Changing a minibinder against an ankyrin repeat protein

The target is an ankyrin repeat protein from Vitrella brassicaformis.

Target sequence: MADEYEVVEALFKAAEKGECASVTQMIKTHGVAILDKRNDSGNTPFLAALDEVGAMQVMYDAYGPSILKQTDKLGRTAMHEAALLGKLAAVNQLLEWDPKLIDARDITDTAKRRTLTHRPLRAA

Starting binder sequence: MLTRRERQILRAILATRLDEYHESRGEDPDGVAAELDALSDEEIERRAEEHAPEALEYLRRRREERR

Folding the sequences together gives this model.
């Protein structure tokens, strides 16, 4: 009936709106691998849910702590995006799960993406 | 005066935003986290007033909700 694209679109909407029961049901029905799908912006459902800590919790519980390593197409994690965008409840929750996220620079995802890209920095 | 968690929240926001600011200008953000870690609680709060005022409001609301 509904194909995978429609399920994924519904998942992103539910995650963005914090509809935790819907997110839970979709994960149970389609498996945790659906949390690796990306929308047109390159975000996973977890990365799209930074306004909704409850939905983040549902996805964290199902996927496990490795969800914190998911990145968008620029290589930014949920912590990086939450901090940049001022999603304070998300920042707080992320730190509760893993206090070492405070050192995202030391985990090097952000610094590596910005200063040590796969190619030389743009010539000035 | 700042709890450990409160300081962690401010530090995470400030480090990320300052890293992005330097990156957007083609500058090396190296050392931002170390500078923030050396600040007193009062100093990091002053930096947050300038660069992340919404974080201070969030912390204020949390303190009042926990009464």
């Amino acid at each position: 009936m509904a194909d995978e694209y429609e399920v994924v679109e519904a998942l992103f909407k539910a995650a963005e709106k914090g509809e935790c029961a819907s997110v839970t049901q979709m994960i149970k029905t389609h498996g945790v691998a659906i949390l690796d799908k990306r929308n047109d912006s390159g975000n996973t459902p977890f990365l799209a849910a930074l306004d909704e800590v409850g939905a983040m919790q549902v996805m964290y519980d199902a996927y496990g702590p490795s969800i914190l390593k998911q990145t968008d197409k620029l290589g930014r994690t949920a912590m990086h995006e939450a901090a940049l965008l001022g999603k304070l409840a998300a920042v707080n929750q992320l730190l509760e799960w893993d206090p070492k996220l405070i050192d995202a620079r030391d985990i090097t995802d952000t610094a590596k993406r910005r200063t040590l890209t796969h190619r030389p920095l743009r010539a000035a | 005066m700042l709890t450990r968690r409160e300081r962690q929240i401010l530090r995470a926001i400030l480090a990320t935003r300052l890293d992005e600011y330097h990156e957007s200008r083609g500058e090396d953000p190296d050392g931002v986290a170390a500078e923030l870690d050396a600040l007193s609680d009062e100093e990091i709060e002053r930096r947050a007033e300038e660069h992340a005022p919404e974080a201070l409001e969030y912390l204020r609301r949390r303190r009042e909700e926990r009464r």

All structures and effects on binding described here are computed predictions, not measurements.

Round 1 makes R17Q, D19R and E23I in the binder, giving what is likely a much poorer binder than the starting design. In the binder's first helix, Arg17 lies against the target's Leu84 and hydrogen-bonds to the backbone of Ala83 and Leu84; the shorter glutamine only grazes them. Arg19 makes slight contact, and Ile23 gains packing against the target's Asp109 and Lys112. Elsewhere, binder Asp30 gains salt bridges while Tyr58 loses packing. The lost hydrogen bonds are a plausible cause, but three changes share the result.

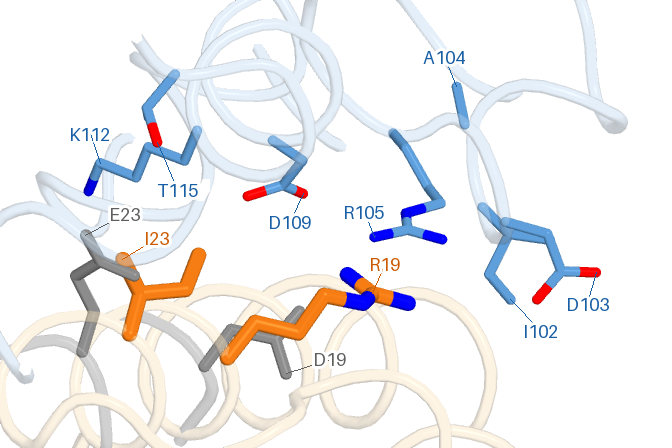
D19R and E23I near target Ile102, Asp103, Asp109 and Lys112, with old side chains gray, new ones orange and target residues blue. Only one of the repeated predictions is pictured each time, with dashes for its possible hydrogen bonds; the text follows the consensus of the predictions, so the two can differ.

Round 2 tries R17F alone, and in simulations this variant binds far less favorably than the starting design. Phenylalanine cannot donate hydrogen bonds to backbone carbonyls as arginine does, and it keeps no stable contact with the target. Hydrophobic bulk seems a poor substitute, even beside a leucine.

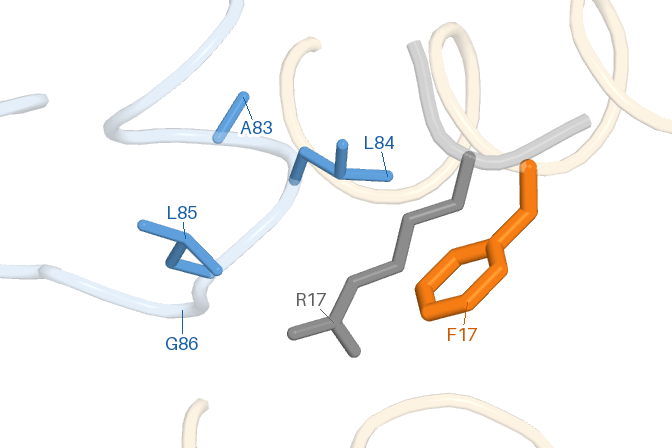
R17F near target Ala83 and Leu84.

Round 3 tries I13V, and the predicted effect on affinity is beneficial. Ile13, in the first helix, packs against the target's Ala83 and Leu88, whereas valine meets Ala83 and Val91. Being one carbon smaller may let it settle more comfortably into this hydrophobic patch. The variant becomes the current lead.

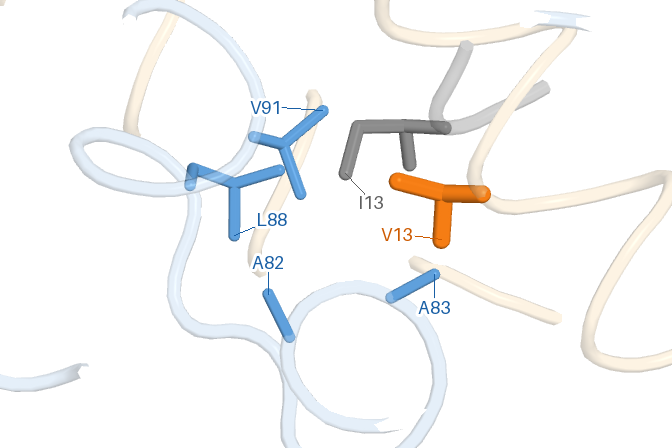
I13V among target Ala83, Leu88 and Val91.

Round 4 combines V13I, A15E and D30G; with these, the current lead is expected to remain the better binder by far. The restored isoleucine touches the target's Ala83, Leu88 and Val91, while binder positions 15 and 30 have little contact before or after. The binder shifts on the target. Undoing I13V may contribute, but the contacts do not explain so large a drop.

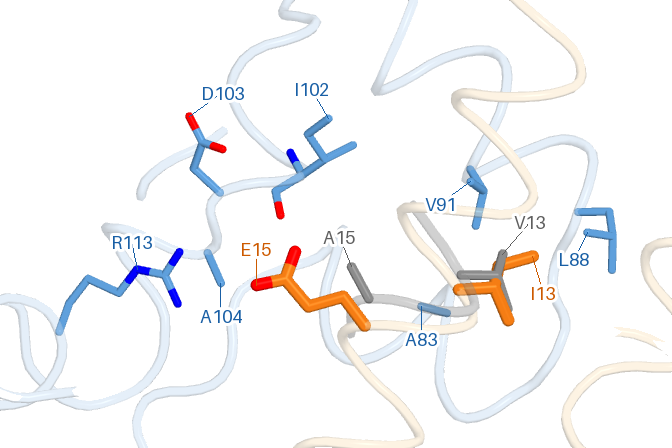
V13I and A15E near target Ala83, Leu88, Val91 and Ile102.

Round 5 makes E20D, E23G and R62Q, and affinity is estimated to be lower than the current lead's. Binder Glu20 forms a salt bridge with the target's Arg76 and a hydrogen bond to His80. The shorter aspartate keeps the bridge, but loses the hydrogen bond and sits near the like charge of target Asp109. Gly23 gives up packing on target Arg113 and may loosen the first helix. Position 62 has little contact to lose.

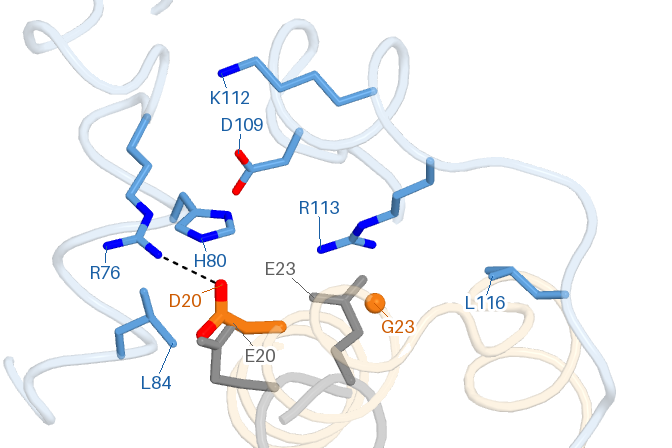
E20D and E23G near target Arg76, His80, Asp109 and Arg113.

Round 6 brings R17H, E23K and D28S, which likely make a poorer binder than the current lead. His17 only brushes the target's Ala83 and Leu84, without arginine's hydrogen bonds. Lys23 loses the packing on target Arg113, Ser28 loses a faint loop contact, and the binder moves. Their separate costs are unknown.

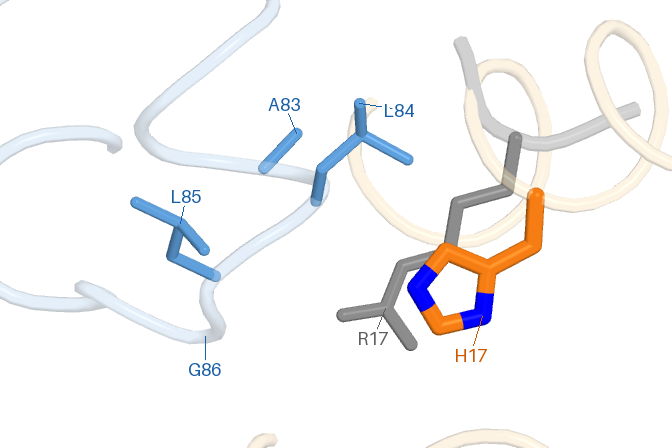
R17H near target Ala83 and Leu84.

Round 7 tries D19Q, E20Q and G26L, and the modelled variant binds less favorably than the current lead. Gln20 still rests on the target's Leu84, but this neutral side chain loses both the Arg76 salt bridge and the His80 hydrogen bond. Gln19 stays peripheral. New packing between the binder's loop residue Leu26 and target Leu116 apparently does not compensate.

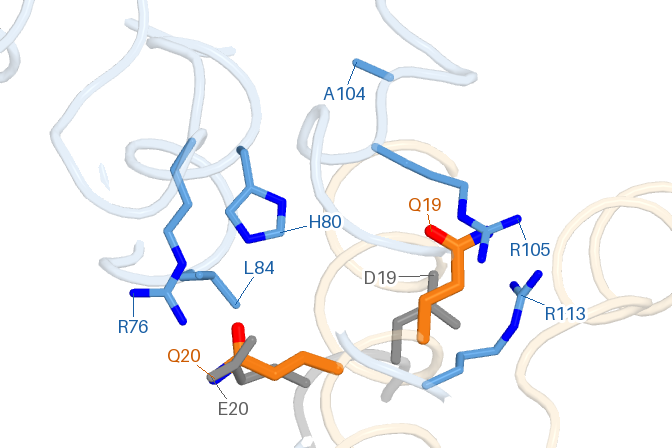
E20Q and D19Q near target Arg76, His80, Leu84 and Arg105.

Round 8 tests R11D, whose computed effect on affinity is detrimental. Arg11, in the first helix, packs against the target's Ile102, hydrogen-bonds to its backbone and forms a salt bridge with Asp103. Aspartate is short and carries the same charge as Asp103. All three interactions disappear, and the binder repositions.

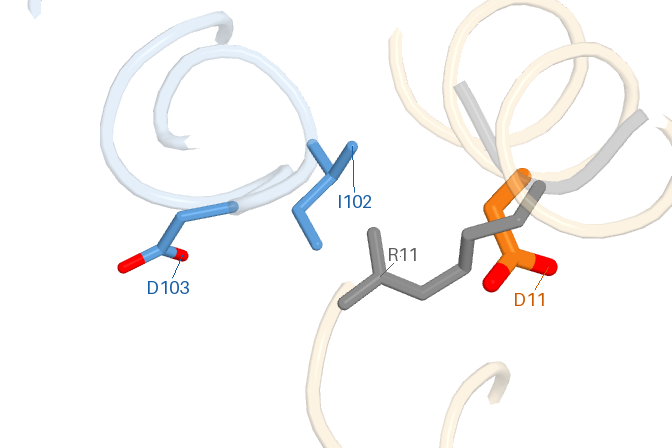
R11D near target Ile102 and Asp103.

Round 9 tests R11Y, which is expected to leave the current lead the better binder. Tyrosine packs against the target's Ile102 and Ala104 but replaces neither polar interaction. The binder shifts, and its Val13 and Arg17 lose contacts with target Ala83. Both substitutions at position 11 suggest that arginine's charge and hydrogen bonding matter, beyond its size.

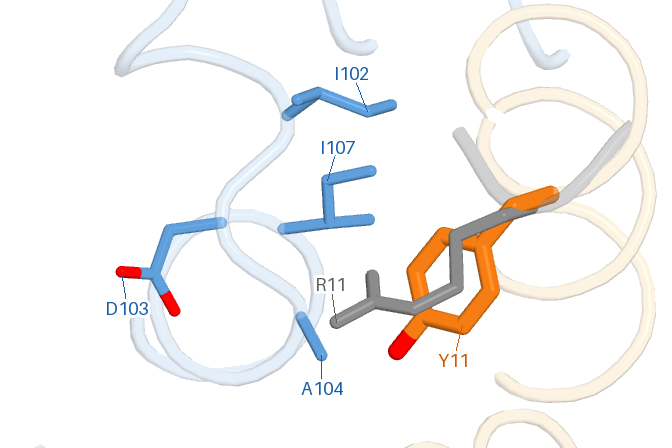
R11Y near target Ile102, Asp103 and Ala104.

Round 10 makes Y58I, with an estimated affinity far below the current lead's. Tyr58, in the binder's fourth helix, spans the target's Leu88, Ala89 and Asn92. Isoleucine reaches only Leu88, and the binder moves, bringing its Ile9 and Leu59 against that same leucine. The broad aromatic side chain probably helps hold the binder in position.

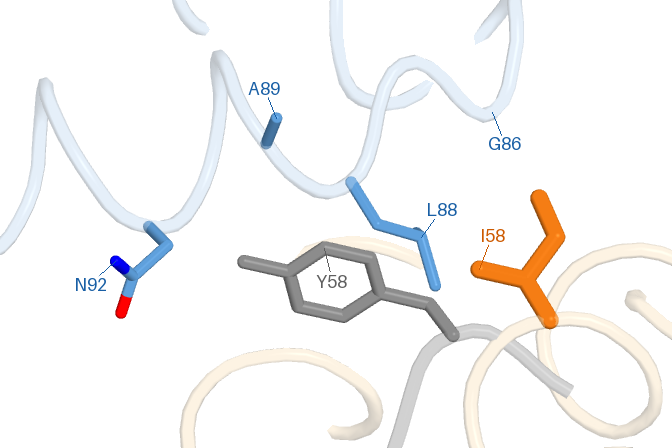
Y58I near target Leu88, Ala89 and Asn92.

Round 11 combines A12V, E23R and E54D, likely producing a better binder than the current lead. Val12 keeps alanine's contact with the target's Ile102 and also reaches Met79, plausibly filling spare hydrophobic space. Arg23 forms a salt bridge with target Asp109, though near the positive Arg76 and Arg113. Position 54, in the fourth helix, moves from target Gly86 to Leu88. Binder Arg17 loses its hydrogen bond to Leu84. No single change can be credited, and all three carry forward into the new current lead.

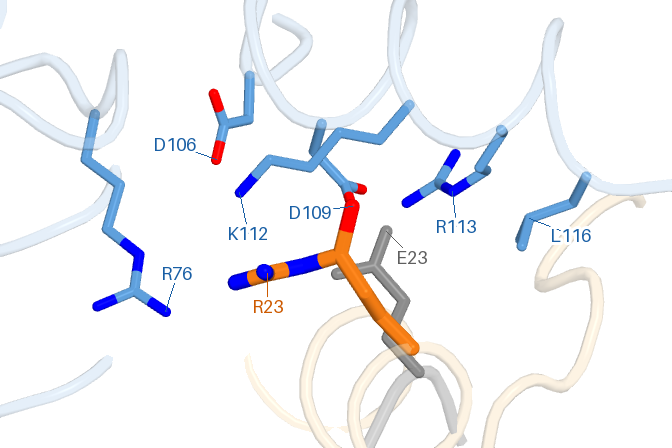
E23R near target Arg76, Asp109 and Arg113.

Round 12 tries T16V, and in simulations it binds about as favorably as the current lead. Threonine and valine have similar branched shapes, and both pack against the target's His80, Ala83 and Leu84, although the binder shifts. The hydroxyl seems dispensable. With no clear gain, Thr16 stays.

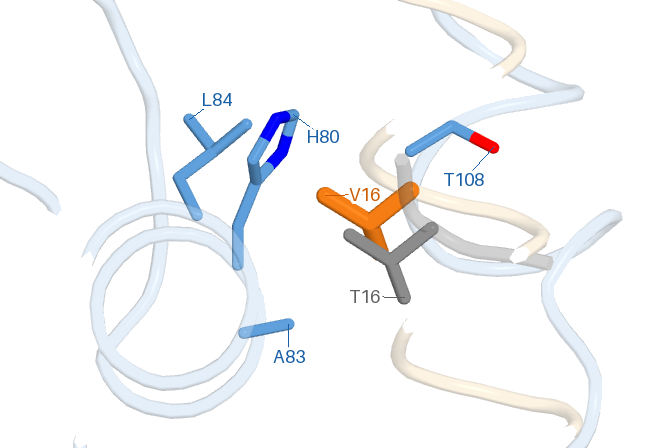
T16V against target His80, Ala83 and Leu84.

Round 13 tests R17H by itself, and the predicted effect on affinity is unfavorable. Here histidine keeps both the hydrogen bond to the target's Ala83 backbone and the packing on Leu84. Elsewhere, binder Asp54 leaves target Leu88, while binder Arg5 gains a hydrogen bond to the Asn92 backbone. The local contacts do not explain the decline; arginine's reach or charge may matter.

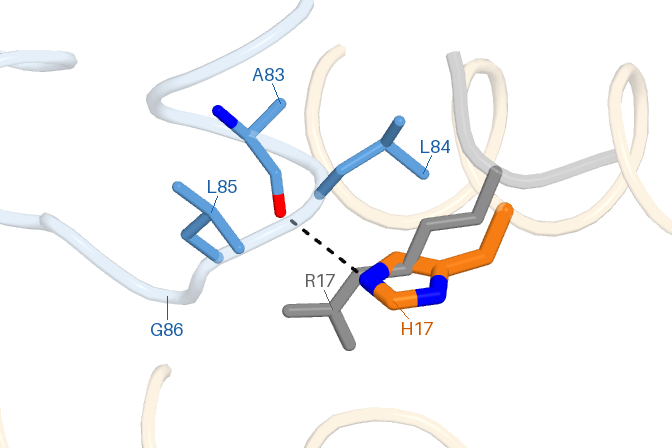
R17H beside target Ala83 and Leu84.

Round 14 makes R17Y, E20D and E27N, after which the current lead is expected to remain the stronger binder. Tyr17, like phenylalanine earlier, finds no lasting contact. Asp20 loses the salt bridge to the target's Arg76, and Asn27, in a loop, loses glutamate's bridge to target Arg122. The binder also shifts. Any of these losses could contribute.

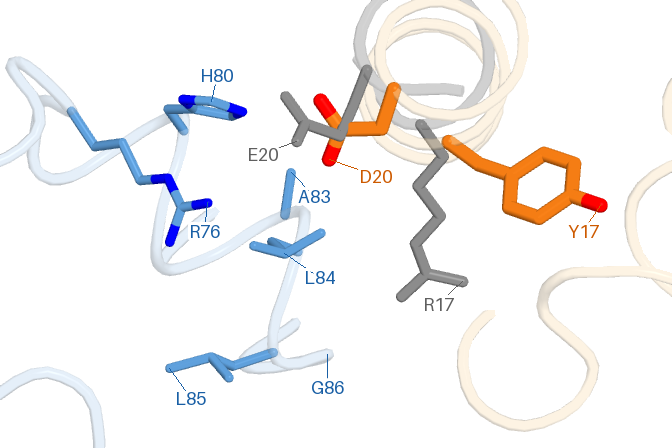
E20D and R17Y near target Arg76, His80, Ala83 and Leu84.

Round 15 tests D19R alone, and affinity is estimated to be close to the current lead's. Asp19 has no stable contact, and arginine only skims the target's Ala104 and Asp109, which may be why reversing the charge matters little. This hints that the other changes drove the decline in round 1. The change is not kept.

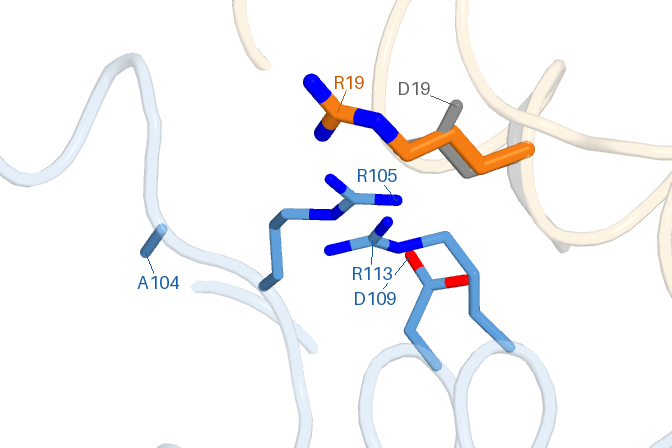
D19R near target Ala104 and Asp109.

Round 16 tries R5M, likely on par with the current lead as a binder. Arg5, early in the first helix, hydrogen-bonds to the target's Asn92, packs on Leu95 and pairs with Glu96. Methionine loses the polar interactions but lies against Leu95 and Glu96, while binder Tyr58 gains a hydrogen bond to Asn92. These may balance out. Arg5 is retained.

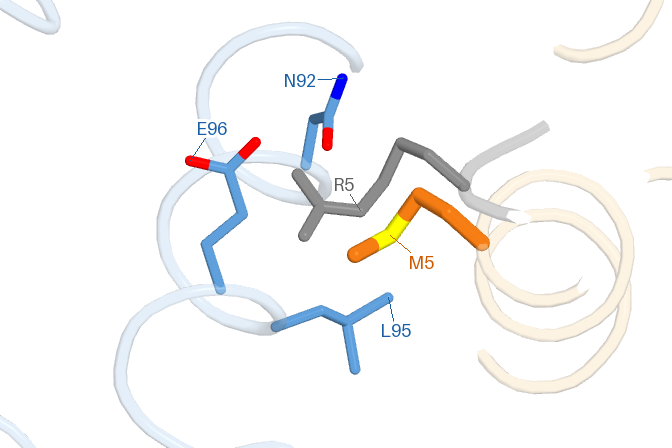
R5M near target Asn92, Leu95 and Glu96.

Round 17 combines R17H, R23E and L59V, and the modelled variant binds less favorably than the current lead. His17 again preserves the local contacts, while Glu23 gives up the salt bridge to the target's Asp109. Position 59 has no stable contact either way. The binder shifts, and its Asp54 leaves target Leu88. Since R17H alone is predicted to be harmful, the cost of the other two is unclear.

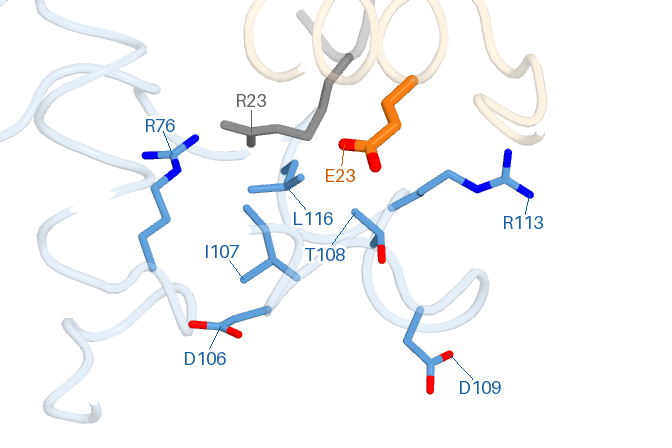
R23E near target Arg76, Asp109 and Arg113.

The best design overall comes from round 11 and carries A12V, I13V, E23R and E54D. It is predicted to bind better than the starting design, with a confidently modelled interface.

Final binder sequence: MLTRRERQILRVVLATRLDEYHRSRGEDPDGVAAELDALSDEEIERRAEEHAPDALEYLRRRREERR

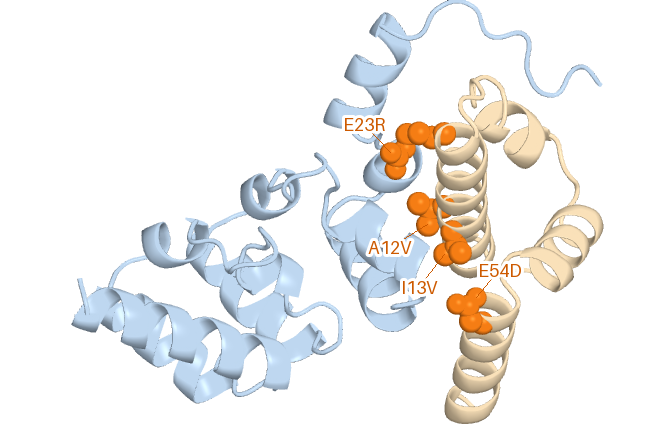
The whole final complex, with the target pale blue, the binder pale orange and side chains that differ from the start as orange spheres.

The predictions favor a binder whose first helix sets compact side chains against the target's hydrophobic surface: valine at 13 against Ala83, and threonine or valine at 16 against His80, Ala83 and Leu84. From the fourth helix, they favor a broad tyrosine at 58 across Leu88, Ala89 and Asn92. Valine at 12, arginine at 23 and aspartate at 54 are supported only as a group.

Around this packing, they favor long, charged side chains: binder Arg11 for the target's Ile102 backbone and Asp103, binder Arg17 for the Ala83 backbone and Leu84, and, on evidence from combined changes only, binder Glu20 for Arg76. Positions 5 and 19 appear more tolerant. The predictions argue against aspartate or tyrosine at 11, ring side chains at 17, shortening or neutralizing Glu20, and trading Tyr58 for a smaller aliphatic residue.